The target is Protein ApaG from a BD1-7 clade bacterium.

Target sequence: MSEPQADIEIEVETQYLENESELDQSRYVFAYNIRITNHSPMPIKLVSRYWHITDADEKVQEVNGEGVVGQQPRLEEGQSFQYTSGVILDTPAGIMEGYYDFVSDLGDVIKAPIPPFTLANPASLH

Starting minibinder sequence: MLEIYALVILNGDYKALLLSAPAGDEISEKKVVVYDNNGDKYIITFKVKIEDGKLKVTVILEDKDGKETKDYYTSTAPDSVEDIEKLYIFIQ

Co-folded model of the target and the binder:
């Protein structure tokens, strides 16, 4: 049984990156900032990530990557790790969801789900 | 030939790469050398294939010290030559 969201907290903020986007090329670049907090008494290490990304045309992208931003952070009880990364969509809006895999000091594998969140170019909302 | 647009972030600097690679049942490989603003060298290897109607791209980053990081990207294989696969690649 993976731990519920109360033991590993995942908070997400997104931002459209206008300067990196090129609408004439159907290129919409978004940043996402994630804060991960370990509320359990057990230390954990982030080892990998999975993303499922769907754009407004229902085109799917998936990412399986080692760590996050070149790191595999270890979180003691109450510790947080925060990072920013990004994604390119063909459309001005989309949805991301996924999970992180953690390993405890005892070798238990813990999958922490990332609740779905929306990406949107503010101009497309008008 | 498949076109891949990769937006690579190196030490806070954005670099755009446009690659052309054959995409079929066999893996094709492209290596790109990039430098960050400090002049540090990175080698990025793109391994590209189409399997079961999906485009699969493995990105292997090697930093100046030889440390490797692997990321795996999967998307729907493009039906049209006008479709460009776009990847966001963060490198420290």

All structures and binding outcomes described here come from computational prediction, not from measurement.

The first trial makes the changes Tyr5Phe + Lys86Leu in the binder. Both original residues lie against the target's Arg27 and Ile88, and Lys86 also forms a salt bridge with target Asp90. The variant scores below the starting design, which remains the parent, the design on which the next trial builds. Phe5 keeps the tyrosine's contacts, while Leu86 has no lasting partner. Losing the charge pair is a plausible cause, though the changes are not separated.

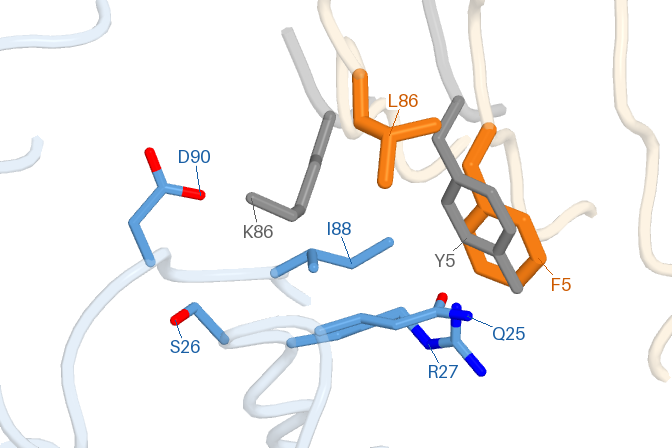
Tyr5Phe + Lys86Leu near target Arg27, Ile88 and Asp90, with old side chains gray, new ones orange and target residues blue. Only one of the repeated predictions is pictured each time, with dashes for its possible hydrogen bonds; some don't hold up in repeat predictions, and the text doesn't count them.

Trial 2, Lys86Phe + Phe90Leu, replaces the same lysine and a ring that touches target Val69. Predicted binding is weaker. Phe86 meets target Ile88 and Asp90 but cannot form a salt bridge, and Leu90 adds contact with target Thr84 and Ser85. The binder moves, and its Lys70 and Asp71 lose hydrogen bonds to target Glu66, which may outweigh the new packing.

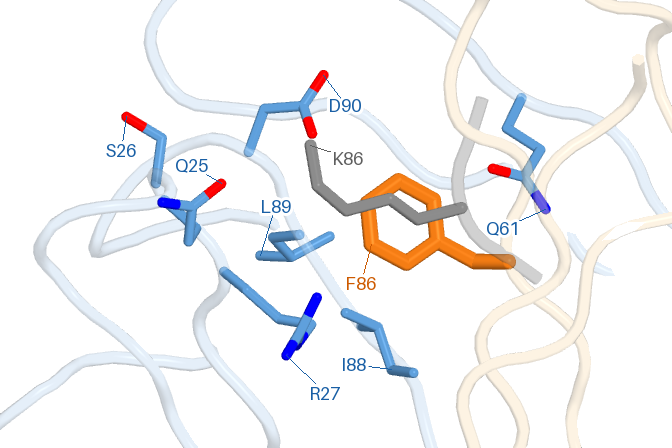
Lys86Phe with target Arg27, Ile88, Asp90 and their neighbors.

Trial 3 is Thr69Arg + Asp71Tyr, on the binder's sixth strand. Thr69 only grazes target Glu66, whereas Asp71 pairs with target Arg49, rests against Gly65 and hydrogen-bonds to the Glu66 backbone. This design ranks far lower. The binder is displaced, and neither new residue holds a contact. Two bulkier side chains may be hard to fit where the strands meet.

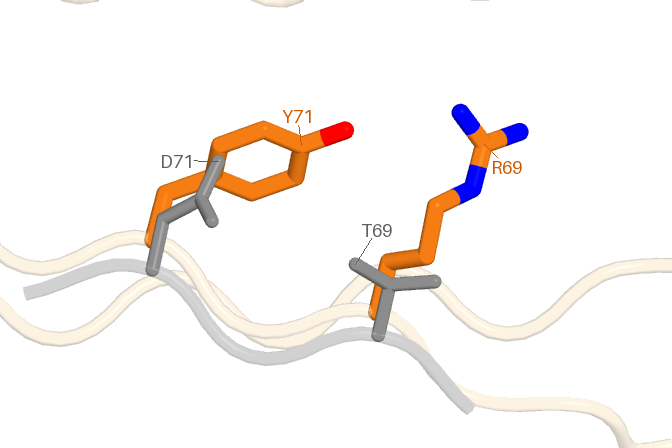
Thr69Arg + Asp71Tyr, with the old binder overlaid on the new pose and no target residue near enough to draw.

In trial 4, Tyr5Trp + Tyr73Asn alters the rings that contact target Arg27 and Ile88 (Tyr5) and Val63 (Tyr73). The calculation strongly disfavors the pair. It finds no reliable placement for the binder, so contacts cannot explain the result. Crowding at position 5 and lost hydrophobic cover at 73 are both possible.

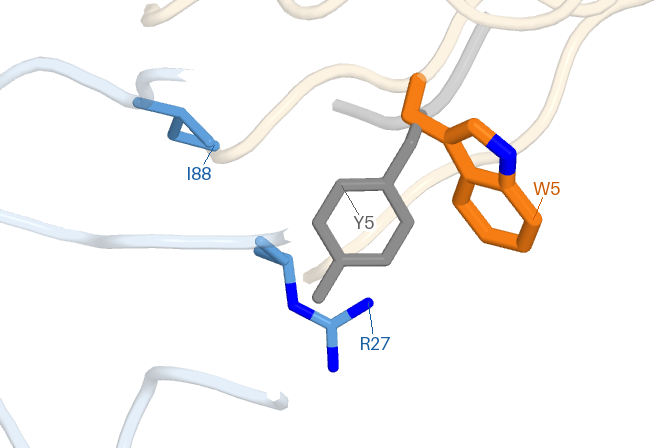
Tyr5Trp beside target Arg27 and Ile88, with the variant overlaid on the earlier design's pose.

Trial 5 tests Thr76Trp at the far end of the sixth strand, where the threonine brushes target Lys59 and Val60. Predicted binding is improved, and this design becomes the parent. Trp76 pairs backbone to backbone with target Val60 and lays its ring against Val60 and Glu62, while binder Tyr88 gains a backbone hydrogen bond to target Gln61. The gain probably reflects longer strand pairing and more buried surface.

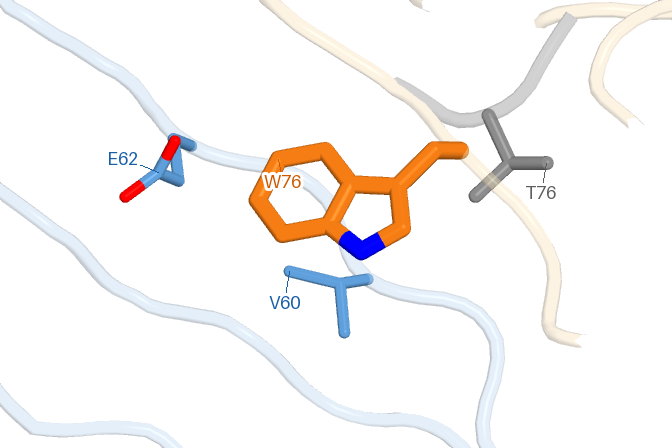
Thr76Trp with target Val60 and Glu62.

Trial 6, Tyr72Met, concerns a residue that meets target Asn64 through both backbone hydrogen bonds and side-chain packing. The variant scores far below the parent. Met72 keeps the backbone pairing but loses the packing, and binder Lys70, Trp76 and Pro78 each lose a contact. A flat ring seems to steady the paired strands in a way that flexible methionine cannot.

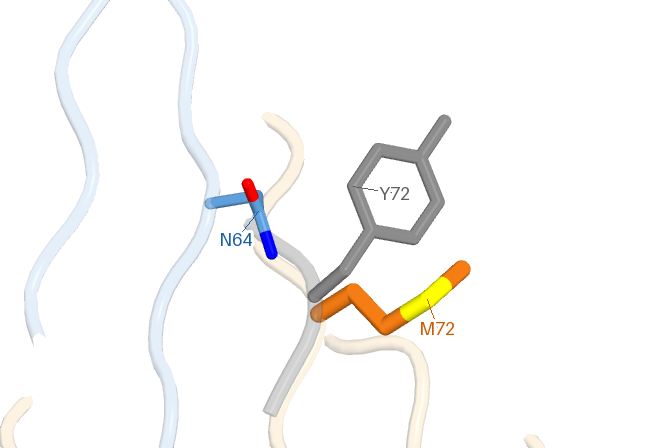
Tyr72Met next to target Asn64.

Trial 7 combines Ser75Ile + Tyr88His. Ser75 now makes only glancing contact with target Val60 and Gln61. Tyr88 hydrogen-bonds to the target's Gln25 backbone and to Gln61, and touches Ser26, Arg27, Ile88, Leu89 and Asp90. The design ranks higher, and both changes are carried forward. Ile75, a branched residue suited to strands, lies against target Lys59 and Gln61. His88 retains the Arg27, Ile88 and Gln61 contacts and hydrogen-bonds to Asp90, while binder Lys86 now bonds to target Gln25. Added packing, a better polar match or both could be responsible.

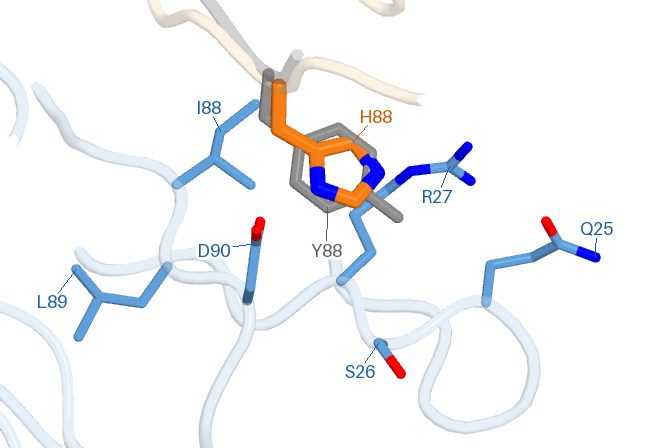
Tyr88His among target Gln25, Ser26, Arg27, Ile88, Leu89 and Asp90.

Trial 8, Asp71Met + Pro78Ala, replaces the salt-bridge partner of target Arg49 and a loop proline resting on target Glu58. Predicted binding is essentially unchanged, and the parent stays. Met71 only skims target Arg49, Asn64 and Gly65, and Ala78 loses contact. The salt bridge therefore appears dispensable here, so its loss alone may not explain trial 3.

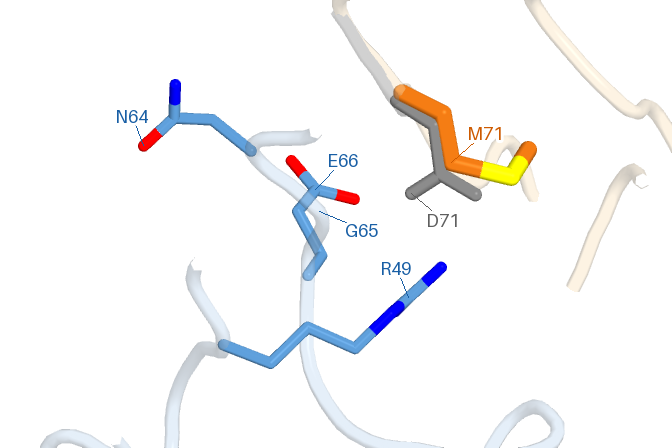
Asp71Met with target Arg49, Asn64, Gly65 and Glu66.

Trial 9 makes Leu87Arg + Phe90Leu on the seventh strand. Leu87 is at the fringe of target Gln61, and Phe90 now covers the target strand from Ser85 to Ile88. Predicted binding is much weaker. Arg87 remains marginal, Leu90 just reaches target Gly86, and the binder slips, losing the pairing of its Lys70 with target Glu66. Leucine may fit this surface poorly, but the new charge could also be to blame.

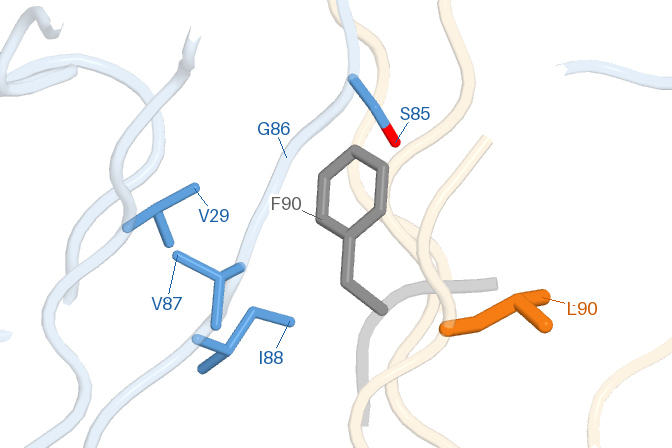
Phe90Leu with target Val29 and Ser85 through Ile88.

Trial 10 is Tyr5Met alone, at the ring lying against target Arg27 and Ile88. It ranks far below the parent. Met5 reaches only Ile88, the binder settles differently, and hydrogen bonds to target Glu66 disappear. An aromatic face against the arginine probably helps hold the binder's orientation.

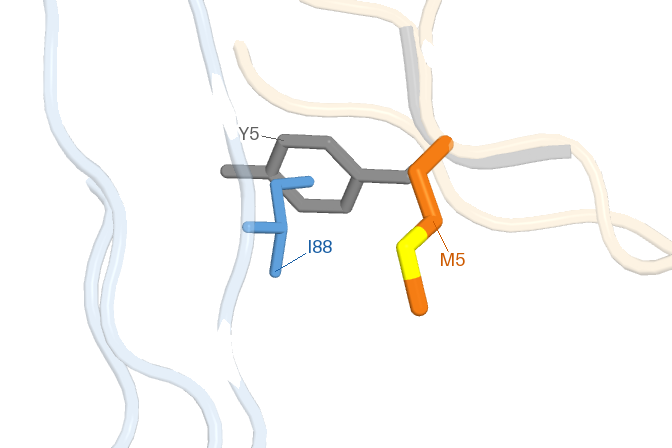
Tyr5Met near target Ile88, with the old binder overlaid on the new pose.

In trial 11, Tyr72Glu + Lys86Tyr replaces the ring on target Asn64 and the lysine bonded to target Gln25. The pair is heavily disfavored by the calculation. The binder docks in another arrangement, with Glu72 no longer paired to Asn64 and close to the like-charged target Glu66, and Tyr86 hardly reaching target Gln61. Losing the ring at 72 could suffice, as trial 6 suggests, and repulsion may add to the cost.

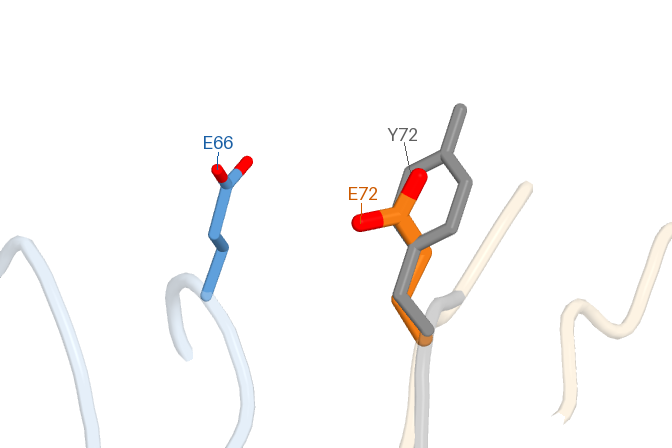
Tyr72Glu near target Glu66, with the old binder overlaid on the new pose.

Trial 12, Tyr5Leu + His88Leu, changes two residues that share target Arg27 and Ile88, with His88 also bonding to target Gln61 and Asp90. Predicted binding is sharply reduced. The binder takes a different position, where Leu5 still touches Arg27 and Ile88 but Leu88 has no stable partner. Purely aliphatic side chains seem a poor match for this partly charged patch.

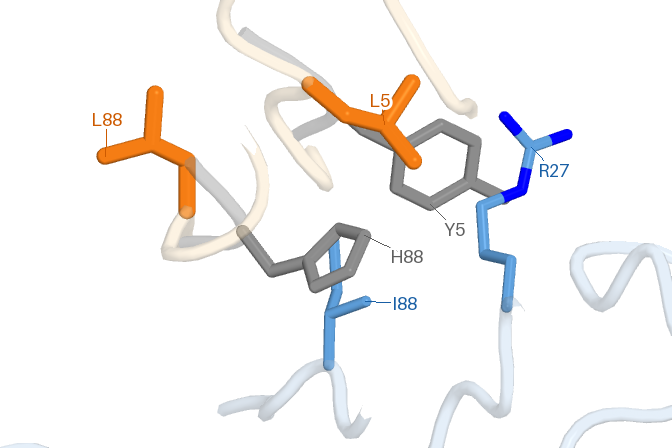
Tyr5Leu + His88Leu with target Arg27 and Ile88, the old binder overlaid on the new pose.

Trial 13, Tyr5Phe + Pro78Gly, revisits the tyrosine on target Arg27 and Ile88 and the proline on target Glu58. It scores level with the parent and is not kept. Phe5 preserves its contacts and Gly78 makes none, suggesting that neither the hydroxyl nor the proline contributes much.

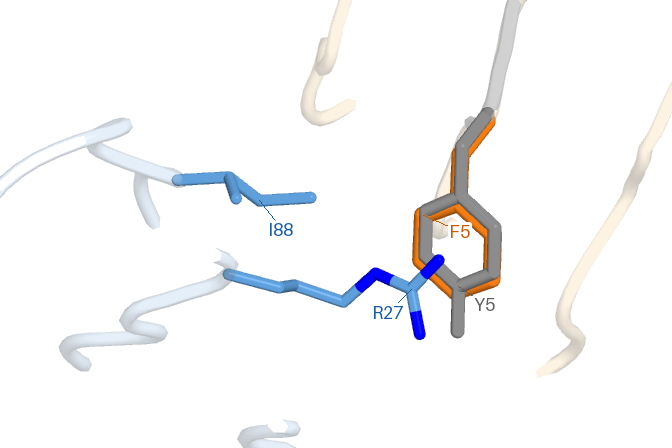
Tyr5Phe against target Arg27 and Ile88.

Trial 14 tests Glu68Leu, where the binder's glutamate lightly touches target Glu66. The ranking hardly moves, and the parent is retained. Leu68 is just as peripheral, which probably explains the indifference, although binder Lys70 loses its backbone pairing with target Glu66.

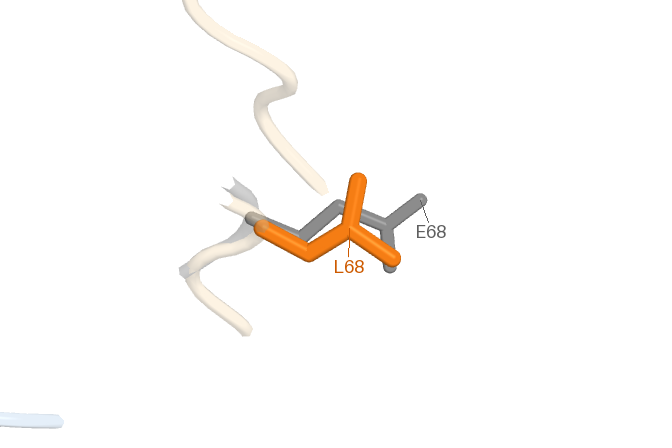
Glu68Leu, with no target residue near enough to draw.

Trial 15 is Trp76Thr + Phe90Val. Trp76 pairs with and rests on target Val60, while Phe90 spans target Ser85 to Ile88. Predicted binding is stronger, giving a new parent. The restored Thr76 keeps the backbone pairing, so that bond does not require tryptophan in this background. Val90 contacts target Gly86, Val87 and Ile88. Binder Ile9 reaches target Ser85 and His88 gains a hydrogen bond to target Arg27, though some outlying contacts vanish. Compact valine may let the surfaces seat better, but neither change is tested alone.

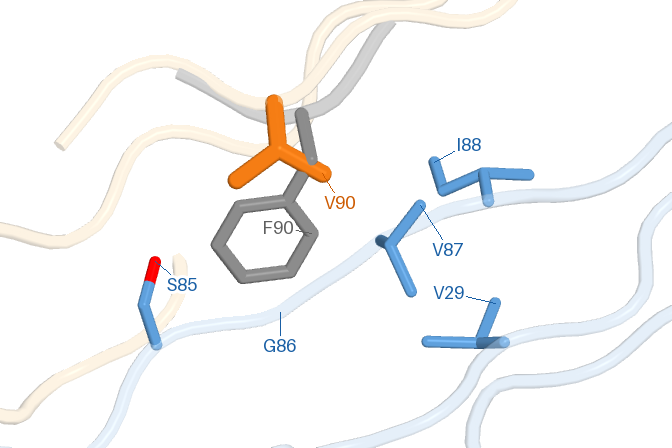
Phe90Val with target Val29 and Ser85 through Ile88.

Trial 16 isolates Tyr5Phe at the contact with target Arg27 and Ile88. Predicted binding stays about the same, and tyrosine is kept. Phe5 touches the same residues, so the ring seems to matter more than its hydroxyl. This also points toward Lys86Leu as the likelier cost in trial 1.

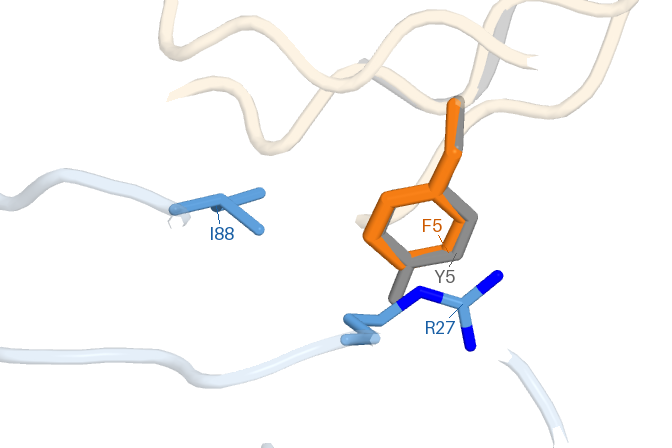
Tyr5Phe alongside target Arg27 and Ile88.

The best design overall comes from trial 15 and carries Ser75Ile + Tyr88His + Phe90Val. It ranks far above the start, with a confidently predicted interface.

Final sequence: MLEIYALVILNGDYKALLLSAPAGDEISEKKVVVYDNNGDKYIITFKVKIEDGKLKVTVILEDKDGKETKDYYTITAPDSVEDIEKLHIVIQ

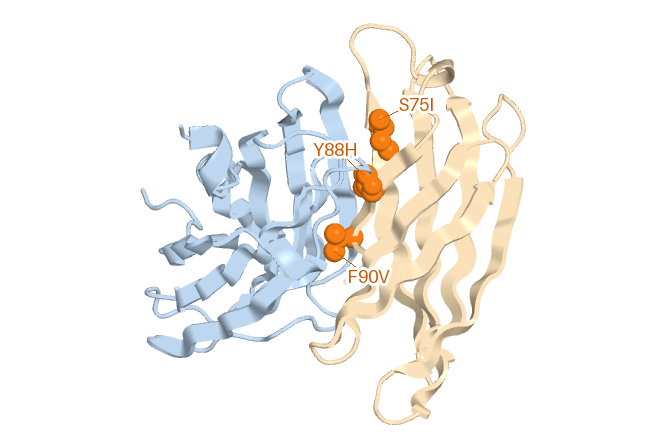
The whole final complex, with the target pale blue, the binder pale orange and side chains that differ from the start as orange spheres.

The predictions favor a binder whose residues 70, 72, 74 and 76 pair through their backbones with target Glu66, Asn64, Glu62 and Val60. Along this strand, the favored design places Tyr72 on target Asn64, Tyr73 on Val63 and Ile75 against Lys59 and Gln61. Around target Arg27, Ile88 and Asp90, the predictions favor tyrosine or phenylalanine at binder position 5 and accommodate a polar ring, histidine, at 88. Lysine is best retained at 86, and valine at 90 suits target Gly86 to Ile88, although the evidence for 73, 75, 86, 88 and 90 comes only from paired changes. Binder Gln92 also hydrogen-bonds to target Tyr32 and Ser85 but is never varied.

Binder positions 68 and 78 appear tolerant, and 71 accepts methionine. The clearest thing to avoid is replacing the ring at 5 or 72 with a flexible chain. The predictions also caution, less directly, against an acid at 72, bulky residues at 69 and 71 together, and leucine at 86, 88 or 90.